User: The target is tubulin-specific chaperone A from Tuberaceae.

Target sequence: MDRIQTSAQLLAELTQYQQAYKALAKRIETKLGRHEEDARGVRYTAEQIAYRAEMLKHVLEPMYGELHGLGAKVEKMEREFRDLEAAEALLSLRGGSQ

Starting nanobody, numbered sequentially: DVQLVESGGGLVQPGGSLRLSCAASGRIFGYYSMGWFRQAPGKAREFVVAISPNGRTKDAVSLEGRFTISRDNAKNTVYLQINSLRPEDTAVYYCASQLGYKGPLGRSEGLYFYWGQGTLVTVSS

Folding the sequences together gives this model.
């Protein structure tokens, strides 16, 4: 557990998590888009509709779980970044602690 | 890719009301949470309100419930009703989308993947 960070170090970590969030969101979007496209103009029975939904859920559920976890991490780190940035601004009255 | 286009901005008097619209492209609109952010001159962009795919909403506490979001999934459109307008509400208002999931609605702009160009709301007597 590292309790000492600068705002620049935290911003670098935050950026990495934001990029991971965006990449995972894009992967989910691609699967959703394919699912919708595969259904275009197709008439499914009730059983087929249920099967397609269950398969999509099976694939996406862990990805949404990971996305939720990344999202929570990003929000927490944004709060921490703002707090640390404010503290560093106060310390800047000392000439940046050369 | 999802494209978002806001409309409905303009000049209004204090105490007035305004309704903003955000038209979204794409077949998977119903999988997104949608949010509104705003940026006043010289200030950071801030969260206003969001709505999940199934209609759950979250707003910024400091806005005192004056901002109401709604969505029409059949029209791929999100609305922002702004009541009791004040001069401090002057800002560019942005519509943004976040891939929806069952947890709490995200307030961080870093979680919103697609953004509109913004629409200007000016509140002046």
């Amino acid at each position: 557990m590292d309790r000492i960070q600068t705002s620049a170090q935290l911003l670098a970590e935050l950026t990495q998590y934001q990029q991971a969030y965006k990449a995972l969101a894009k992967r989910i979007e691609t699967k959703l888009g394919r699912h919708e496209e595969d259904a275009r103009g197709v008439r499914y029975t009730a059983e087929q509709i249920a099967y397609r939904a269950e398969m999509l859920k099976h694939v996406l559920e862990p990805m949404y779980g990971e996305l939720h976890g990344l999202g929570a991490k990003v929000e927490k780190m944004e709060r921490e970044f703002r707090d640390l940035e404010a503290a560093e601004a106060l310390l800047s009255l000392r000439g940046g602690s050369q | 890719d999802v494209q978002l286009v806001e409309s409905g901005g303009g000049l209004v008097q204090p105490g007035g009301s305004l309704r903003l619209s955000c038209a979204a492209s794409g077949r998977i609109f119903g999988y997104y949470s949608m949010g509104w952010f705003r940026q006043a001159p010289g200030k950071a962009r801030e969260f206003v309100v969001a709505i999940s795919p199934n209609g759950r909403t979250k707003d910024a506490v400091s806005l005192e419930g004056r901002f109401t979001i709604s969505r029409d999934n059949a029209k791929n459109t999100v609305y922002l009703q702004i009541n009791s307008l004040r001069p401090e509400d002057t800002a560019v208002y942005y519509c943004a989308s976040q891939l929806g999931y069952k947890g709490p609605l995200g307030r961080s702009e870093g979680l919103y993947f697609y953004w509109g160009q913004g629409t200007l709301v000016t509140v002046s007597s």

Expert: Every structure here, and every gain, loss or neutral effect, is a computational estimate rather than a measurement.

User: Say we engineer G103V and G106R into the binder's CDR3, where the glycines only graze the target's His68 and Glu75, respectively. Predicted gain, loss, or no real change in binding?

Expert: A predicted gain, and this mutant becomes the baseline. Val103 packs against the target's Tyr64 and Leu67, while Arg106 lies against Gly71 and forms a salt bridge with Glu75. Added hydrophobic contact and charge pairing could both contribute, but their effects aren't separated.

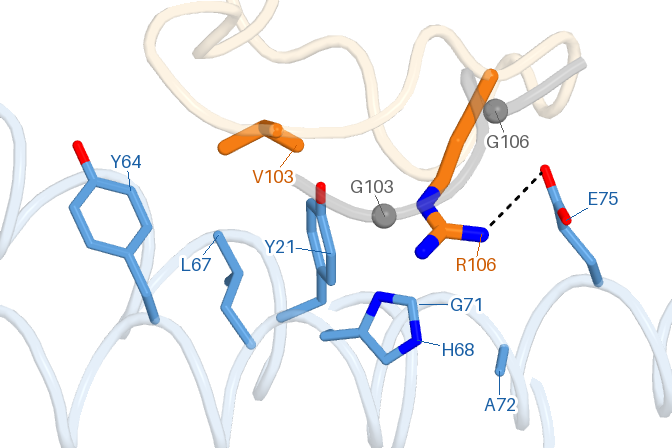
G103V and G106R near the target's Tyr64, Leu67, Gly71 and Glu75, with old side chains gray, new ones orange and target residues blue. Each close-up shows one of several predicted models, with close polar atoms joined by dashes; the text counts only contacts that most of the models share.

User: The binder's Leu99, in CDR3, rests on the target's Ala25 and Ile28. How should L99G rank against the baseline?

Expert: Far below it, with no reliable binding pose predicted. Glycine probably leaves that hydrophobic patch uncovered and may loosen the loop.

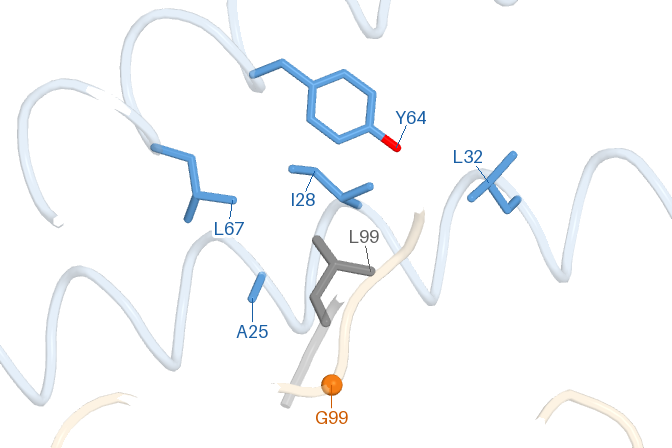
L99G beside the target's Ala25 and Ile28.

User: Gly110 in CDR3 brushes the target's Gln18 and Lys22. Would G110R strengthen the modelled grip?

Expert: Yes, predicted binding strengthens, and the mutation joins the baseline. Arg110 lies along the target's Leu14, Gln18, Val74 and Glu78, hydrogen-bonds to Gln18 and forms a salt bridge with Glu78. Its long chain and charged tip appear to suit this mixed nonpolar and polar surface.

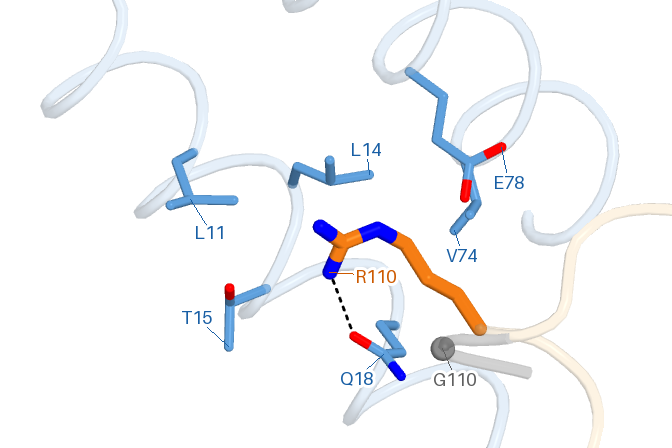
G110R among the target's Leu14, Gln18, Val74 and Glu78.

User: In CDR3, Tyr101 contacts the target's Leu32 and makes a backbone hydrogen bond with Tyr64, while Leu111 sits on Tyr21 and Val74. Does Y101F with L111Y hurt or help predicted binding?

Expert: It hurts badly in the model. The binder shifts, bringing Phe101 to the target's Glu29 and Tyr111 to Leu32, His35 and Leu56, while Val103 and Arg106 lose packing. Tyrosine may be too bulky for the leucine's site, though either mutation could be responsible.

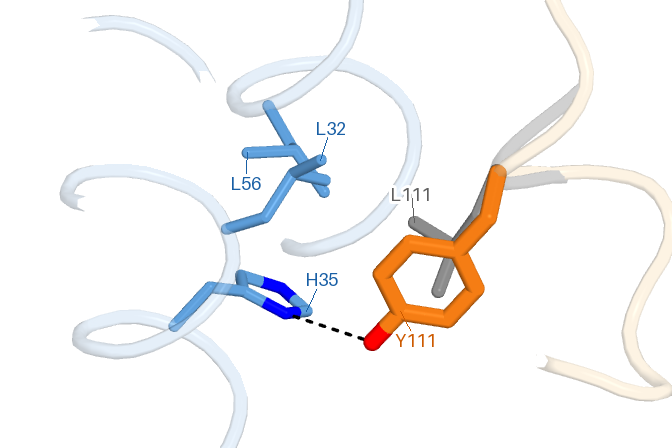
L111Y, with the old binder laid onto the new pose, near the target's Leu32, His35 and Leu56.

User: Phe113 in CDR3 leans on the target's Tyr21 and Lys22. Is the F113H mutant expected to bind less well than the baseline?

Expert: No, about as well in the prediction, so the baseline stands. His113 keeps the target's Lys22 but loses Tyr21, suggesting that this particular contact with Tyr21 is dispensable.

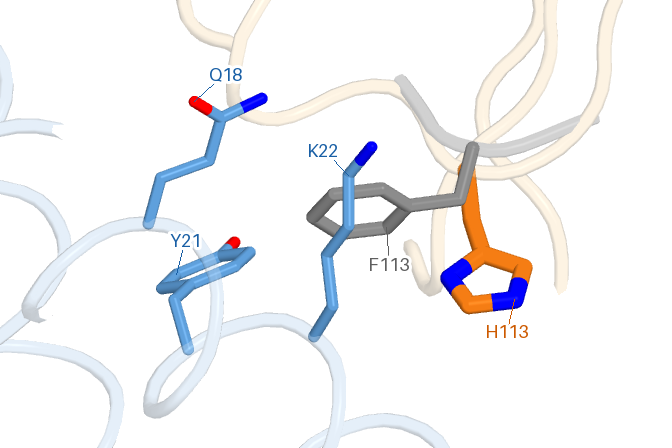
F113H beside the target's Tyr21 and Lys22.

User: Where does F113Y, replacing that same phenylalanine, land relative to the baseline?

Expert: Above it in predicted binding, and it is carried forward. Tyr113 packs along the target's Lys22, Ala25, Lys26 and Glu29 and hydrogen-bonds to Glu29. That bond and the broader packing plausibly outweigh the hydrogen bond that the binder's Tyr114 loses with Lys26.

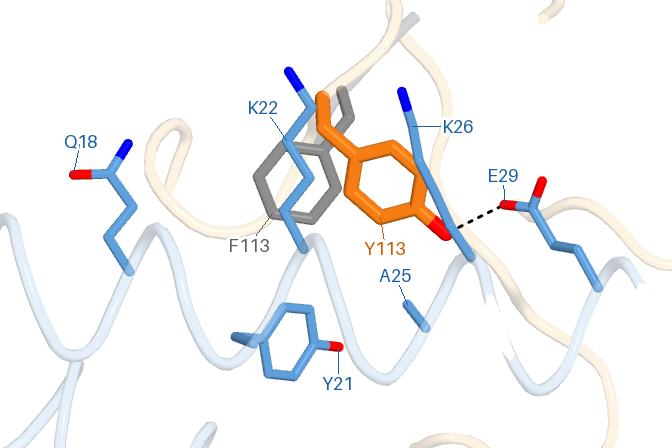
F113Y along the target's Lys22, Ala25, Lys26 and Glu29.

User: Tyr32 in CDR1 touches and hydrogen-bonds to the target's Glu29. Say we introduce Y32F: gain, loss, or no real change?

Expert: No real change is predicted, so Tyr32 stays. Phe32 keeps the packing without the hydrogen bond, which may be redundant because the binder's Tyr113 and Tyr114 also bond to that glutamate.

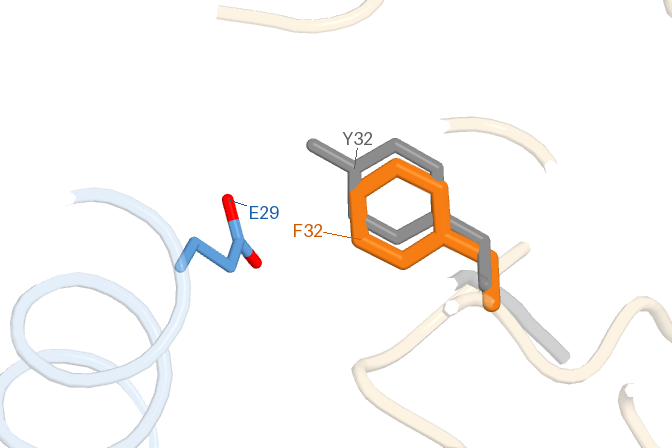
Y32F next to the target's Glu29.

User: The binder's Leu99 now contacts the target's Ala25, Ile28 and Glu29, while neighboring Gly100 has no stable contact. How should L99V with G100S rank?

Expert: Below the baseline in predicted binding. Val99 no longer reaches the target's Ala25, and Ser100 gains no steady partner. The binder's Tyr101 also loses Leu32 and its backbone bond with Tyr64. Either shorter reach or an altered loop could explain the drop.

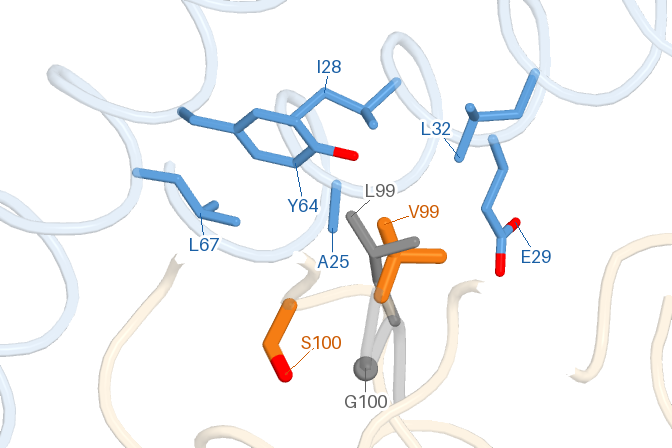
L99V and G100S near the target's Ala25, Ile28 and Glu29.

User: The binder's own Ile28, in CDR1, rests against the target's Glu29. Would I28L strengthen the modelled grip?

Expert: No, predicted binding stays roughly where it was, and the baseline holds. Leu28 touches the target's Glu29 and Gly33, while the binder's Tyr101 loses Leu32. These similar hydrophobic side chains seem interchangeable here.

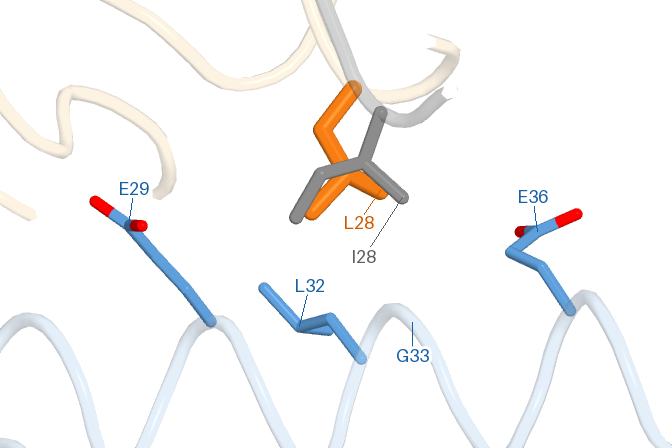
I28L near the target's Glu29 and Gly33.

User: Does G100S alone, at that glycine with no stable target contact, hurt or help?

Expert: It hurts predicted binding. Ser100 still has no steady partner, yet the binder's Tyr101 again loses the target's Leu32 and the backbone bond with Tyr64. Glycine probably permits a loop shape that positions its neighbor. The earlier drop therefore need not come from L99V.

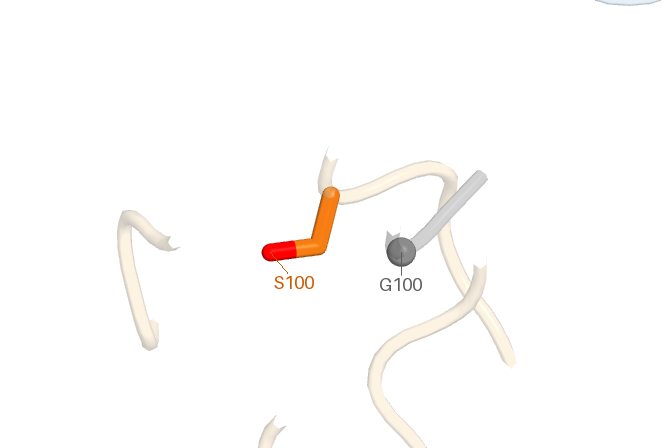
G100S, with no target residue close enough to be drawn.

User: Combine I28L, at the target's Glu29, with G100S. Is that mutant expected to bind less well than the baseline?

Expert: Yes, less well in the model. Leu28 touches the target's Glu29 and Leu32, and the binder's Lys102 gains a salt bridge with Glu61, but Tyr101 suffers the same losses. Given the single mutants, serine is the likely cause.

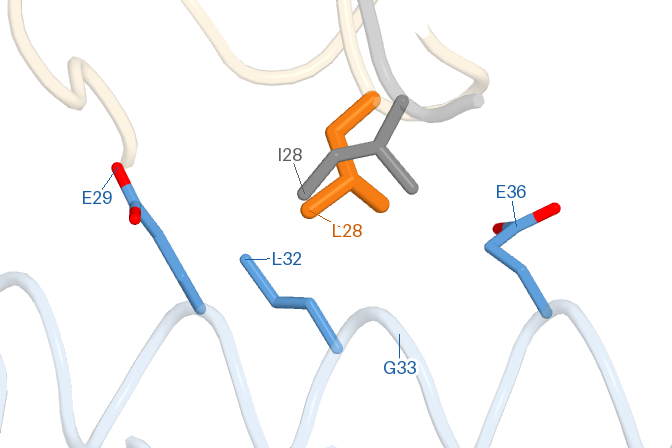
I28L near the target's Glu29 and Leu32.

User: The binder's Tyr32 bonds to the target's Glu29, and Leu111 nestles among Tyr21, Gly71, Val74 and Glu75. Where does Y32R with L111D land?

Expert: Far below the baseline, as the prediction finds no convincing pose. Aspartate would put a negative charge into a largely nonpolar site beside the target's Glu75. That is a plausible cause, though Y32R may contribute.

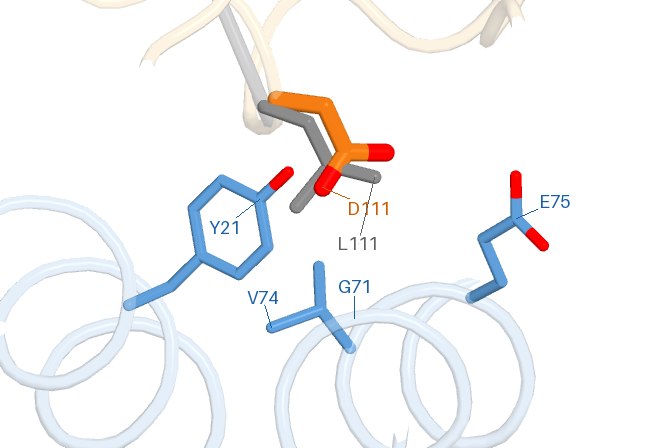
L111D laid onto the earlier design's pose, among the target's Tyr21, Gly71, Val74 and Glu75.

User: Arg107 in CDR3 has no lasting contact with the target. Say we make R107T: gain, loss, or no real change?

Expert: No real change is computed, and the baseline stays. Thr107 has no steady partner either, so this side chain probably matters little to the interface.

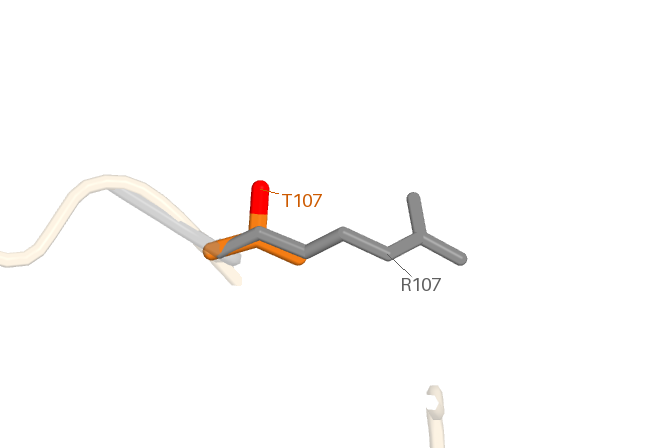
R107T, with no target residue near enough to be drawn.

User: Tyr114 in CDR3 lies on the target's Lys26 and Glu29, hydrogen-bonding to the latter. How should Y114N rank?

Expert: Level with the baseline in predicted binding, so it isn't adopted. Asn114 only skims the target's Lys26. The lost contacts cost surprisingly little, perhaps because the binder's Tyr113 covers the same residues.

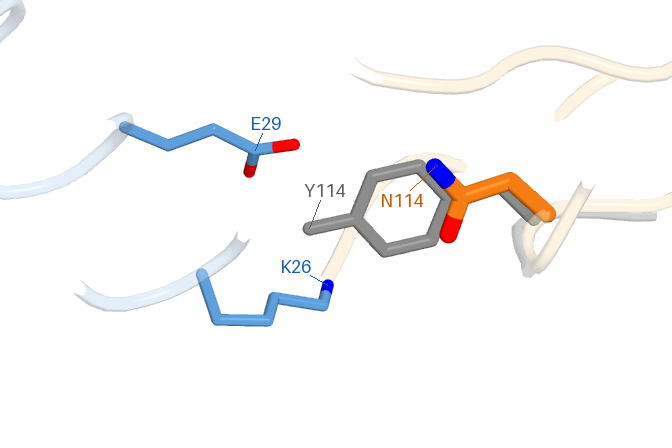
Y114N beside the target's Lys26 and Glu29.

User: The binder's Arg106 packs against the target's Gly71 and Glu75, with a salt bridge to the glutamate. Would R106K strengthen the modelled grip?

Expert: No, predicted binding is about unchanged, and arginine stays. Lys106 gives up the packing but keeps the salt bridge, suggesting that charge matters more than shape here.

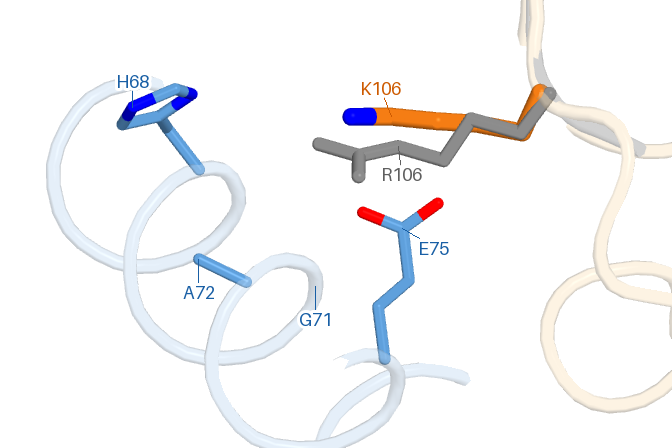
R106K near the target's Gly71 and Glu75.

User: Back to the binder's Tyr32, which touches and bonds to the target's Glu29. Does Y32L hurt or help?

Expert: Neither, by the prediction, so the baseline holds. Leu32 hardly reaches the target's Glu29. Together with Y32F, this suggests that neither the hydroxyl nor the ring is essential.

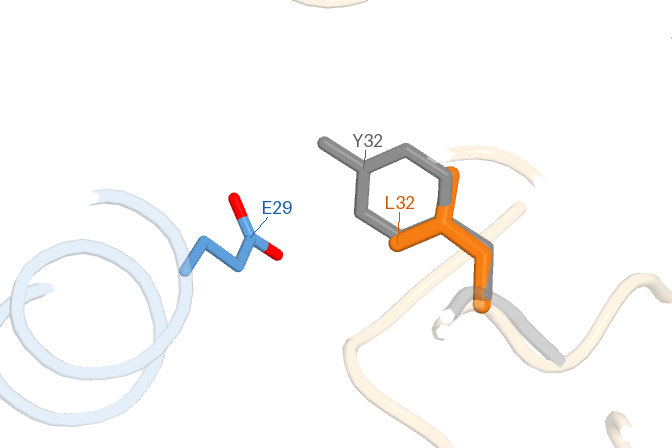
Y32L next to the target's Glu29.

User: Tyr31 in CDR1 contacts the target's Leu32 and hydrogen-bonds to Glu36. Arg110 spans Leu14, Gln18, Val74 and Glu78. Is Y31V with R110M expected to bind less well?

Expert: No, about as well in the model, leaving the baseline in place. Val31 only grazes the target's Leu32. Met110 loses the salt bridge but keeps its packing on Leu14, Gln18 and Glu78 and the backbone bond with Gln18. A long side chain may thus supply much of arginine's benefit, though the second mutation clouds the comparison.

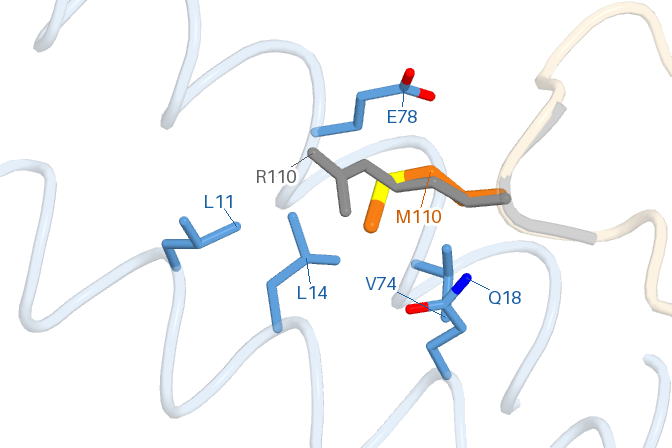
R110M among the target's Leu14, Gln18 and Glu78.

User: Gln98 in CDR3 hydrogen-bonds to the target's Tyr21, and Arg110 bonds to Gln18 and Glu78. Where does Q98F with R110L land?

Expert: Below the baseline in predicted binding. Phe98 loses the hydrogen bond and scarcely meets the target's Tyr21. Leu110 retains the packing and backbone bond but loses arginine's polar side-chain contacts. Since the methionine mutant tolerates a similar loss, Q98F is the likelier cause, though neither mutation is isolated.

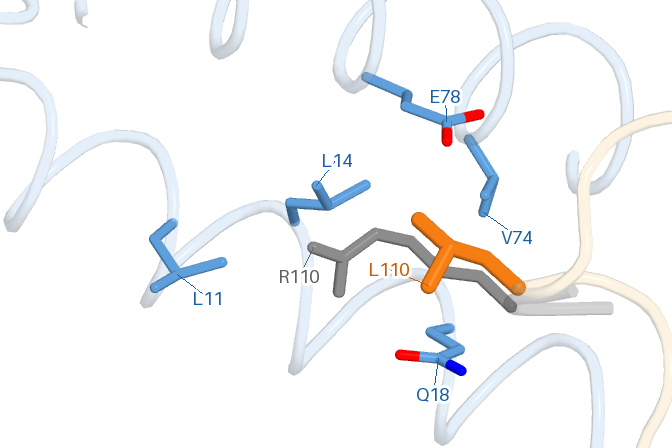
R110L among the target's Leu14, Gln18, Val74 and Glu78.

User: Which design is best overall, and what does this target want from a binder?

Expert: The best carries G103V, G106R, G110R and F113Y. It is predicted to bind far better than the starting nanobody, with a confidently modelled interface.

Final sequence: DVQLVESGGGLVQPGGSLRLSCAASGRIFGYYSMGWFRQAPGKAREFVVAISPNGRTKDAVSLEGRFTISRDNAKNTVYLQINSLRPEDTAVYYCASQLGYKVPLRRSERLYYYWGQGTLVTVSS

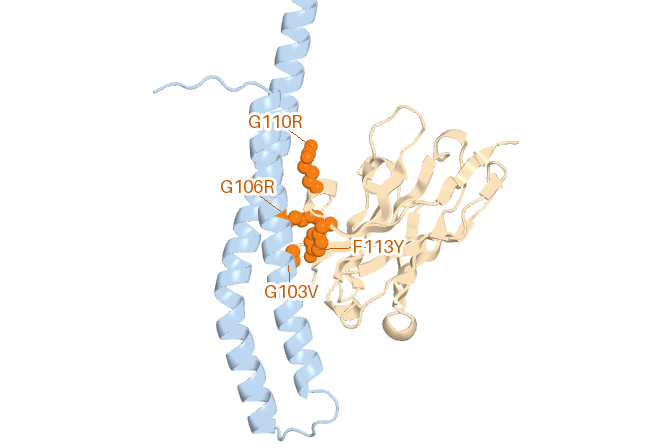
The final complex, with the target pale blue, the binder pale orange and side chains that differ from the start as orange spheres.

The predictions favor a CDR3 that spreads across the target's helices. They favor leucine at binder position 99 against the target's Ala25 and Ile28, and probably leucine at 111 against Tyr21 and Val74. Valine at 103 near Tyr64 and a positive charge at 106 facing Glu75 work as a pair. Position 110 suits a long side chain, with arginine reaching Gln18 and Glu78, and 113 suits a tyrosine bonding to Glu29. Glycine at 100 appears to keep Tyr101 in place, while binder positions 28, 32, 107 and 114 tolerate some substitution.

The predictions argue against removing the side chain at 99 or putting serine at 100. More tentatively, because the evidence comes from double mutants, they disfavor a bulky aromatic or an acid at 111, and phenylalanine in place of the hydrogen-bonding Gln98.